Q: What surface does this antibody Fv cover on its target, a DUF4180 domain-containing protein from Bacteroidales? These are the sequences.

Target: MKEKSIISHQADGQTFLEVLSEKQFIGSVQDALDLIGEFFGQYYDGIIIHEHSISPRFFELKTRLAGDILQKFSNYHLRLAIVGDWSKYTSHSLAAFIVESNRGRMVNFATSTEEAVALLSRFK

Starting design: VH: QVQLVQSGAEVKKPGSSVKVSCKASGYSFNNKDIEWVRQAPGQGLEWMGIIYMIAGFADYNQRFKGRVTITADESTSTAYMELSSLRSEDTAVYYCARGQYEESSGLDLWGQGTLVTVSS VL: DIVMTQTPLSLSVTPGQPASISCRSSQSLLDDDGYTYLHWYLQKPGQSPQLLIYEVSNRFSGVPDRFSGSGSGTDFTLKISRVEAEDVGVYYCMQLSDDTSTFGQGTKLEIK

The predicted pose of the binder on its target:
Amino acid sequence: MKEKSIISHQADGQTFLEVLSEKQFIGSVQDALDLIGEFFGQYYDGIIIHEHSISPRFFELKTRLAGDILQKFSNYHLRLAIVGDWSKYTSHSLAAFIVESNRGRMVNFATSTEEAVALLSRFK
Amino acid sequence: QVQLVQSGAEVKKPGSSVKVSCKASGYSFNNKDIEWVRQAPGQGLEWMGIIYMIAGFADYNQRFKGRVTITADESTSTAYMELSSLRSEDTAVYYCARGQYEESSGLDLWGQGTLVTVSS
Amino acid sequence: DIVMTQTPLSLSVTPGQPASISCRSSQSLLDDDGYTYLHWYLQKPGQSPQLLIYEVSNRFSGVPDRFSGSGSGTDFTLKISRVEAEDVGVYYCMQLSDDTSTFGQGTKLEIK
Repeated sequence: MKEKSIISHQADGQTFLEVLSEKQFIGSVQDALDLIGEFFGQYYDGIIIHEHSISPRFFELKTRLAGDILQKFSNYHLRLAIVGDWSKYTSHSLAAFIVESNRGRMVNFATSTEEAVALLSRFK
Repeated sequence: QVQLVQSGAEVKKPGSSVKVSCKASGYSFNNKDIEWVRQAPGQGLEWMGIIYMIAGFADYNQRFKGRVTITADESTSTAYMELSSLRSEDTAVYYCARGQYEESSGLDLWGQGTLVTVSS
Repeated sequence: DIVMTQTPLSLSVTPGQPASISCRSSQSLLDDDGYTYLHWYLQKPGQSPQLLIYEVSNRFSGVPDRFSGSGSGTDFTLKISRVEAEDVGVYYCMQLSDDTSTFGQGTKLEIK
């Protein structure tokens, strides 16, 4: 029963929903599916979440959680940005993943909501 | 059903390269990582590297110092491991294996292995 | 690299008797998320390895309940409560850390 709040952001004719919560609300693939389903029927181009809202296991590629979650977003043609502090991670595979992801549109890693909106709005 | 099928045994000369294929069937290839492990005759298992399928990039055991290249072709559901500048100590059985989150974080599906013999 | 050391390297067991295999890591395998990515594999004669135990103590699907895993930090144990003829083979522990994976050197189990 985690309380979530939604902030809508508009950029370049696109709508991005920022989902805020005091506690983690994505810890499994099912949690990601539940989030995707929560916004069915609303018009939006992408979702912004914060690093705190998702399990730390997502950022450990060896757990395979990121691959499974991001495949679900891809299946629903949804773009995702995660706002956090990426400088604290020392894994070279995660660092490479962040760099490569930020060149594309499926998932972006930003350091602020403003940067997340900017990254997401690069694509249509 | 759900399986990884590897290419056949190879005999190679020192200094040449080998490319082993690993064809997946019975599951969605595009989001399950493939790892490569080898086993020299009478020896234990040695991890070689991984391709992270969602990210499309590979990472390697530094012991191989750039001699290994791991790739994947999503259209044929096939992963590849290429080992260059072969030496006699590279004689081994080479395995591909799959990892996934939903059922375990371990390597829960293994290919049958490919014997690569390097001899002069 | 994290070094994984298994003991014993070989054991011979009378059918129906228990067996215990130790795996020790050169540094703690406790991850920041509170999980430990330590797995056990069995390679039967002439076969590919197969997963037995994942994340220290979870039996993989289809693995008999006579197999159990335990441990934490740097010390891990695989136990077989009653060894059967089909358990013959080489047992490996494996760790996953950041960007690397490491196997123990293996423990060969034989029937007396």

A: It covers several helices and their neighboring loops, where basic side chains lie beside a hydrophobic patch. All structures and binding effects here are computed, and would take experiments to confirm. HC and LC mark the binder's heavy and light chains, each numbered sequentially, and unmarked residues are the target's. Each mutant is built on and compared with the incumbent, the best design so far.

Q: What does HC Y52W + HC G106Y + LC Y35S do?

A: It is predicted to impair binding. HC W52 keeps the tyrosine's contacts with L61 and S93 and adds K62, but HC Y106 finds no steady partner. LC S35 only grazes R57, where the tyrosine ring rested. Losing that ring may be the cost, though the mutations are not separated.

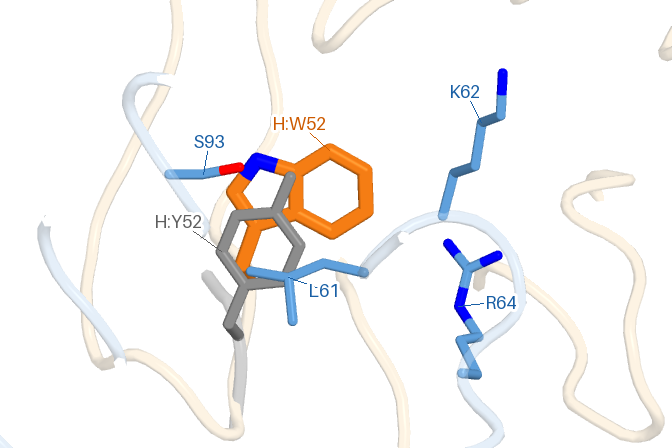
HC Y52W near target L61, K62, R64 and S93, with the old side chain gray, the new one orange and target residues blue. These views use one predicted model apiece and draw its polar contacts as dashes; some don't hold up in repeat predictions, and the text doesn't count them.

Q: And HC N31D?

A: Predicted binding is essentially unchanged, so the starting design stays. The asparagine lies against Q71, whereas the aspartate only brushes Q71 and D68. The salt bridge from HC K32 to D68 also disappears, suggesting that it contributes little.

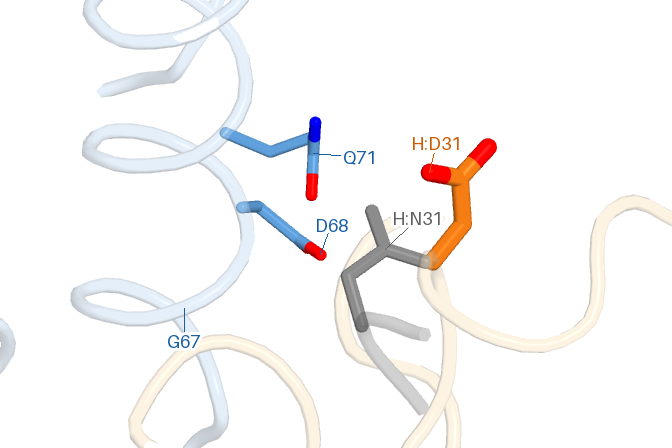
HC N31D beside target G67, D68 and Q71.

Q: What about HC I50D + HC A55H + LC D99N?

A: Predicted affinity is far lower. In the incumbent, HC I50 skims R64, HC A55 meets F97, and LC D99 hydrogen-bonds to S91 and H92. The mutant cannot be placed reliably on the target, so its contacts offer no explanation.

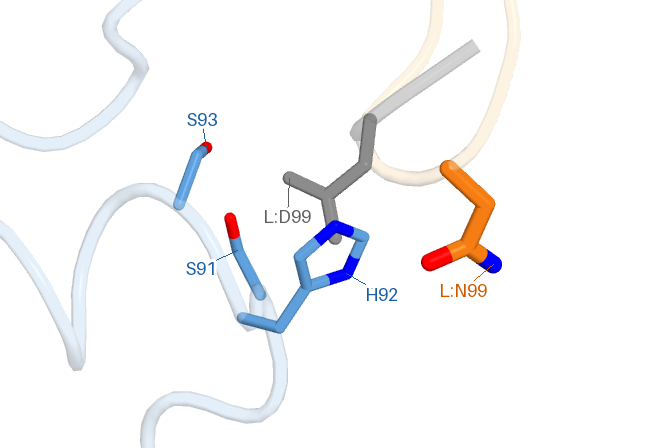
LC D99N, laid onto the earlier pose, near target S91, H92 and S93.

Q: How does HC A55Y + HC F57L + LC S97T fare?

A: The predicted effect is negative. HC Y55 still touches F97 but gains no partner for its bulk, while HC L57 keeps F97 and gives up S93 and A96. LC T97 loses a marginal contact with K62. Neighboring HC I54 leaves M106, which may reflect crowding by the tyrosine.

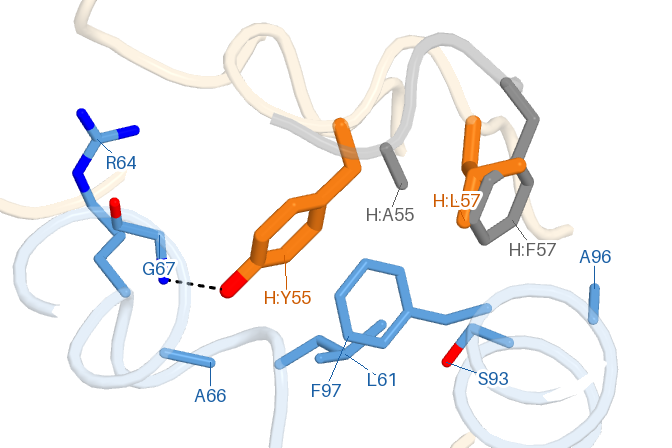
HC F57L + HC A55Y near target S93, A96 and F97.

Q: What happens with HC A55L?

A: It is predicted to improve binding, and this mutant becomes the incumbent. At this CDR-H2 position, alanine reaches only F97, while leucine also reaches G67. Nearby, HC F57 gains L61. A larger aliphatic side chain probably fills the hydrophobic patch better, outweighing lost contacts with Q71 and D68.

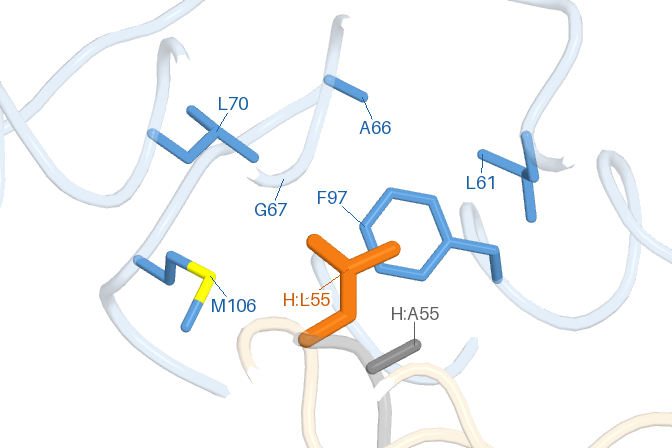
HC A55L among target L61, G67, L70, F97 and M106.

Q: And HC D33W + HC G99W + LC S101Q?

A: Predicted binding is much weaker. The mutations remove HC D33's salt bridge to R64, add bulk where HC G99 skirts that arginine, and replace LC S101, which hydrogen-bonds to K62. No trustworthy pose emerges, so lost charge pairing and crowding around R64 are only plausible causes.

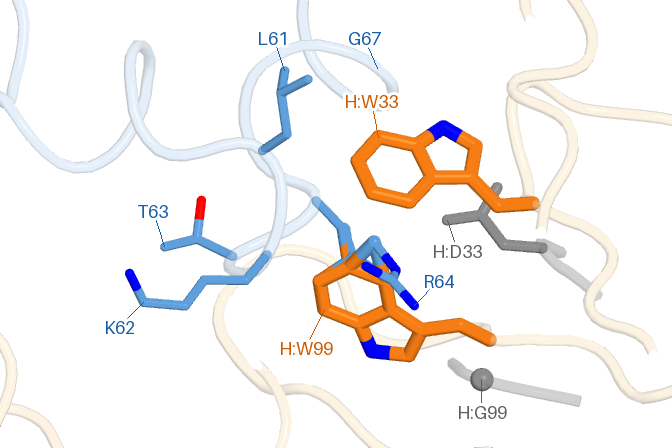
HC D33W + HC G99W around target K62, T63 and R64.

Q: What does LC D99Y do?

A: It lowers predicted affinity. This CDR-L3 aspartate hydrogen-bonds to S91 and the backbone of H92 and S93. Tyrosine leans on S91 and bonds to K62 through its own backbone, but loses that network. A compact carboxylate likely suits the start of this helix, where backbone amides can donate hydrogen bonds.

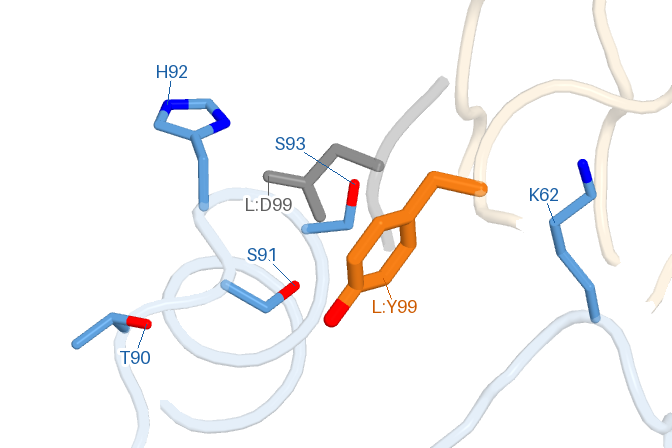
LC D99Y with target K62, S91, H92 and S93.

Q: How about HC L55S?

A: Predicted binding is weaker. Serine still touches F97 but no longer reaches G67, and HC F57 loses L61 and F97. A small polar side chain seems to leave this patch underfilled.

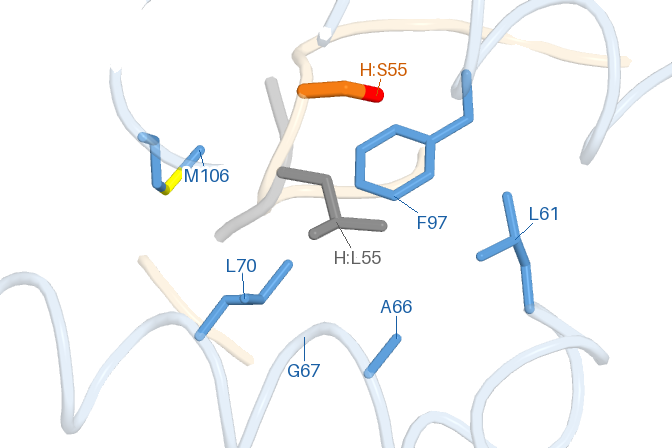
HC L55S facing target L61, G67 and F97.

Q: What comes of HC Y52R + HC L55A + HC F57Y?

A: Predicted affinity is about level, and the incumbent stays. The pose shifts, with HC R52 hydrogen-bonding to the L61 backbone but leaving K62 and sitting near the like-charged R64. HC A55 loses G67, and HC Y57 trades L61 and F97 for S93. Contacts gained by HC N31 and HC K32 may help offset the missing leucine.

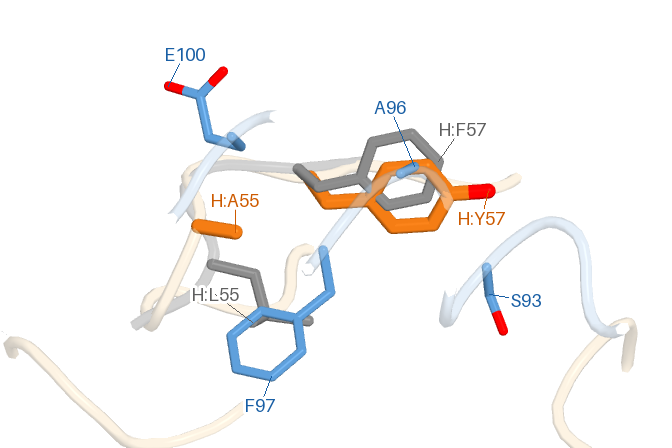
HC L55A + HC F57Y near target S93, A96, F97 and E100, with the old binder laid onto the new pose.

Q: And HC D59K?

A: The charge reversal is predicted to impair binding. Aspartate sits against S93, which lysine hardly reaches, and LC D99 loses its hold on S91 and its packing with H92. Disturbing that neighboring network may explain the loss.

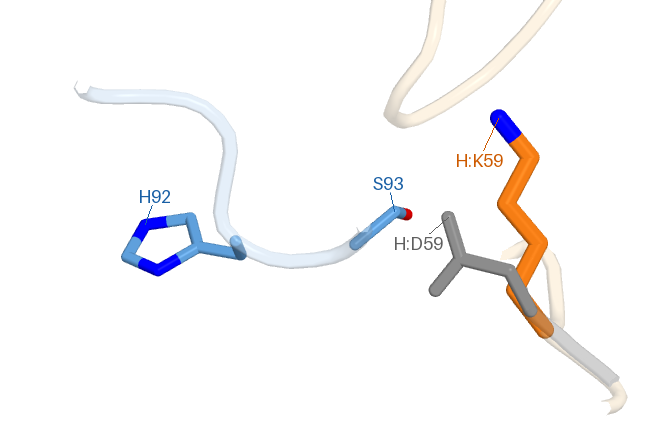
HC D59K beside target H92 and S93.

Q: What about HC F57L + HC S104G + LC T100D?

A: Predicted binding is stronger, and all three mutations carry forward. HC L57 retains F97 while releasing L61 and A96, and neither HC G104 nor LC D100 has a steady target contact. However, HC S105 gains hydrogen bonds to the backbone of K62 and T63, and HC Y101 meets L65. Glycine may let CDR-H3 settle closer, but no mutation can be credited alone.

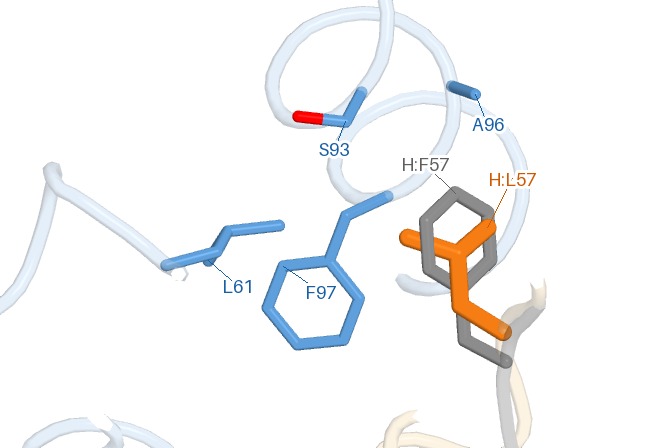
HC F57L near target L61, S93, A96 and F97.

Q: How does HC K32H + LC D33E + LC L96S fare?

A: The predicted effect is positive, making this the incumbent. In CDR-L1, LC E33 keeps the aspartate's salt bridge to R57, adds hydrogen bonds to Q24 and S55, and lies against P56. HC position 32 has no steady contact before or after, and LC S96 largely gives up the leucine's contact with K62. Glutamate's longer reach is a plausible cause, though it is not isolated.

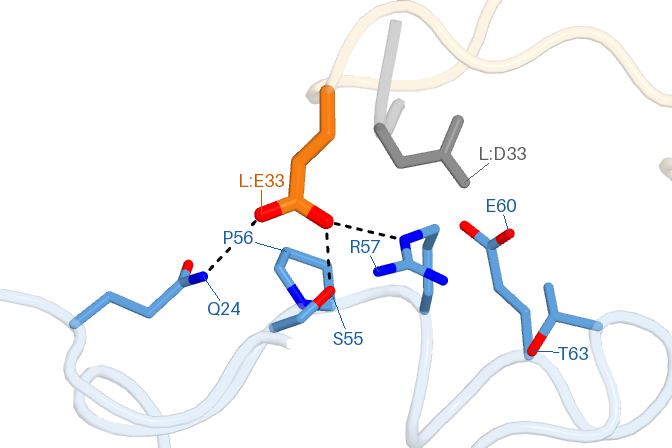
LC D33E with target Q24, S55, P56 and R57.

Q: What does LC D100I do?

A: The predicted effect is neutral, so the aspartate stays. Either side chain only brushes K62, which may be why such different chemistries are tolerated.

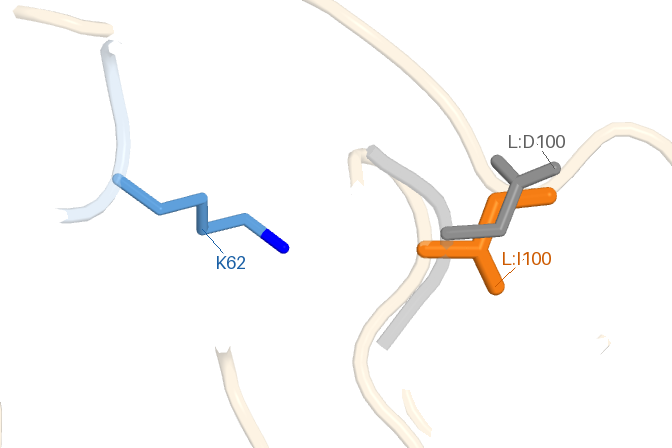
LC D100I beside target K62.

Q: And HC Y101L + HC E102Q + LC S101A?

A: Predicted affinity is lower. HC L101 loses the tyrosine's hydrogen bond to Q71, and LC A101 loses the serine's to K62. HC Q102 replaces a like-charge pairing with a hydrogen bond to D68, but forfeits the salt bridge to K72. Together, the polar losses probably outweigh that relief.

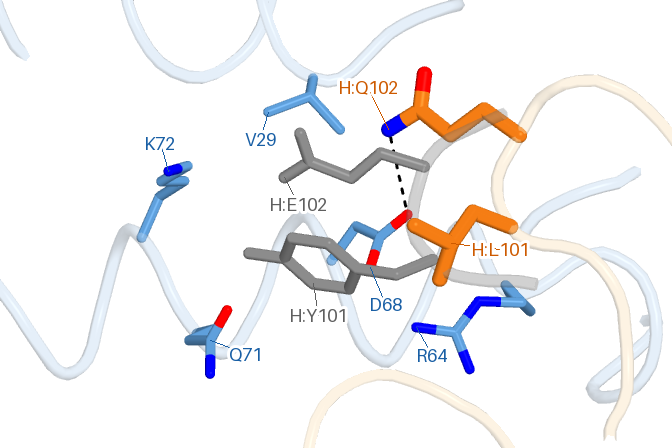
HC E102Q + HC Y101L near target R64, D68, Q71 and K72.

Q: Which design is best overall?

A: The incumbent carrying HC K32H + HC A55L + HC F57L + HC S104G + LC D33E + LC L96S + LC T100D. Its predicted binding is far stronger than the starting design's, and its interface is modelled with confidence.

Final design: VH: QVQLVQSGAEVKKPGSSVKVSCKASGYSFNNHDIEWVRQAPGQGLEWMGIIYMILGLADYNQRFKGRVTITADESTSTAYMELSSLRSEDTAVYYCARGQYEEGSGLDLWGQGTLVTVSS VL: DIVMTQTPLSLSVTPGQPASISCRSSQSLLDDEGYTYLHWYLQKPGQSPQLLIYEVSNRFSGVPDRFSGSGSGTDFTLKISRVEAEDVGVYYCMQSSDDDSTFGQGTKLEIK

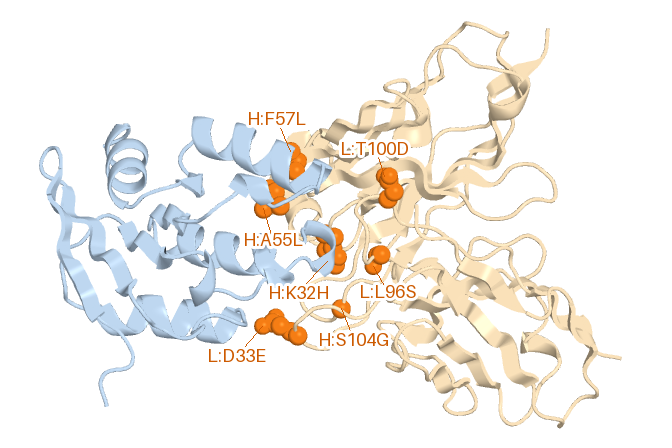
The final complex, with the target pale blue, the binder pale orange and side chains that differ from the start as orange spheres.

Q: What does this target want from a binder?

A: The predictions favor hydrophobic CDR-H2 side chains over L61, G67 and F97, especially leucine at HC 55, alongside HC Y52, HC I54 and HC L57. Around that patch they favor acids: HC D33 and HC E35 for R64, LC E33 for R57, HC E102 for K72, and LC D99 for S91 through S93, with HC D59 nearby. HC Y101 and LC S101 supply hydrogen bonds to Q71 and K62.

Single mutations argue against serine at HC 55, lysine at HC 59 and tyrosine at LC 99. Combined mutations suggest, less certainly, avoiding tryptophans around R64, removal of the LC Y35 ring from R57, and loss of the polar partners for Q71, K72 and K62.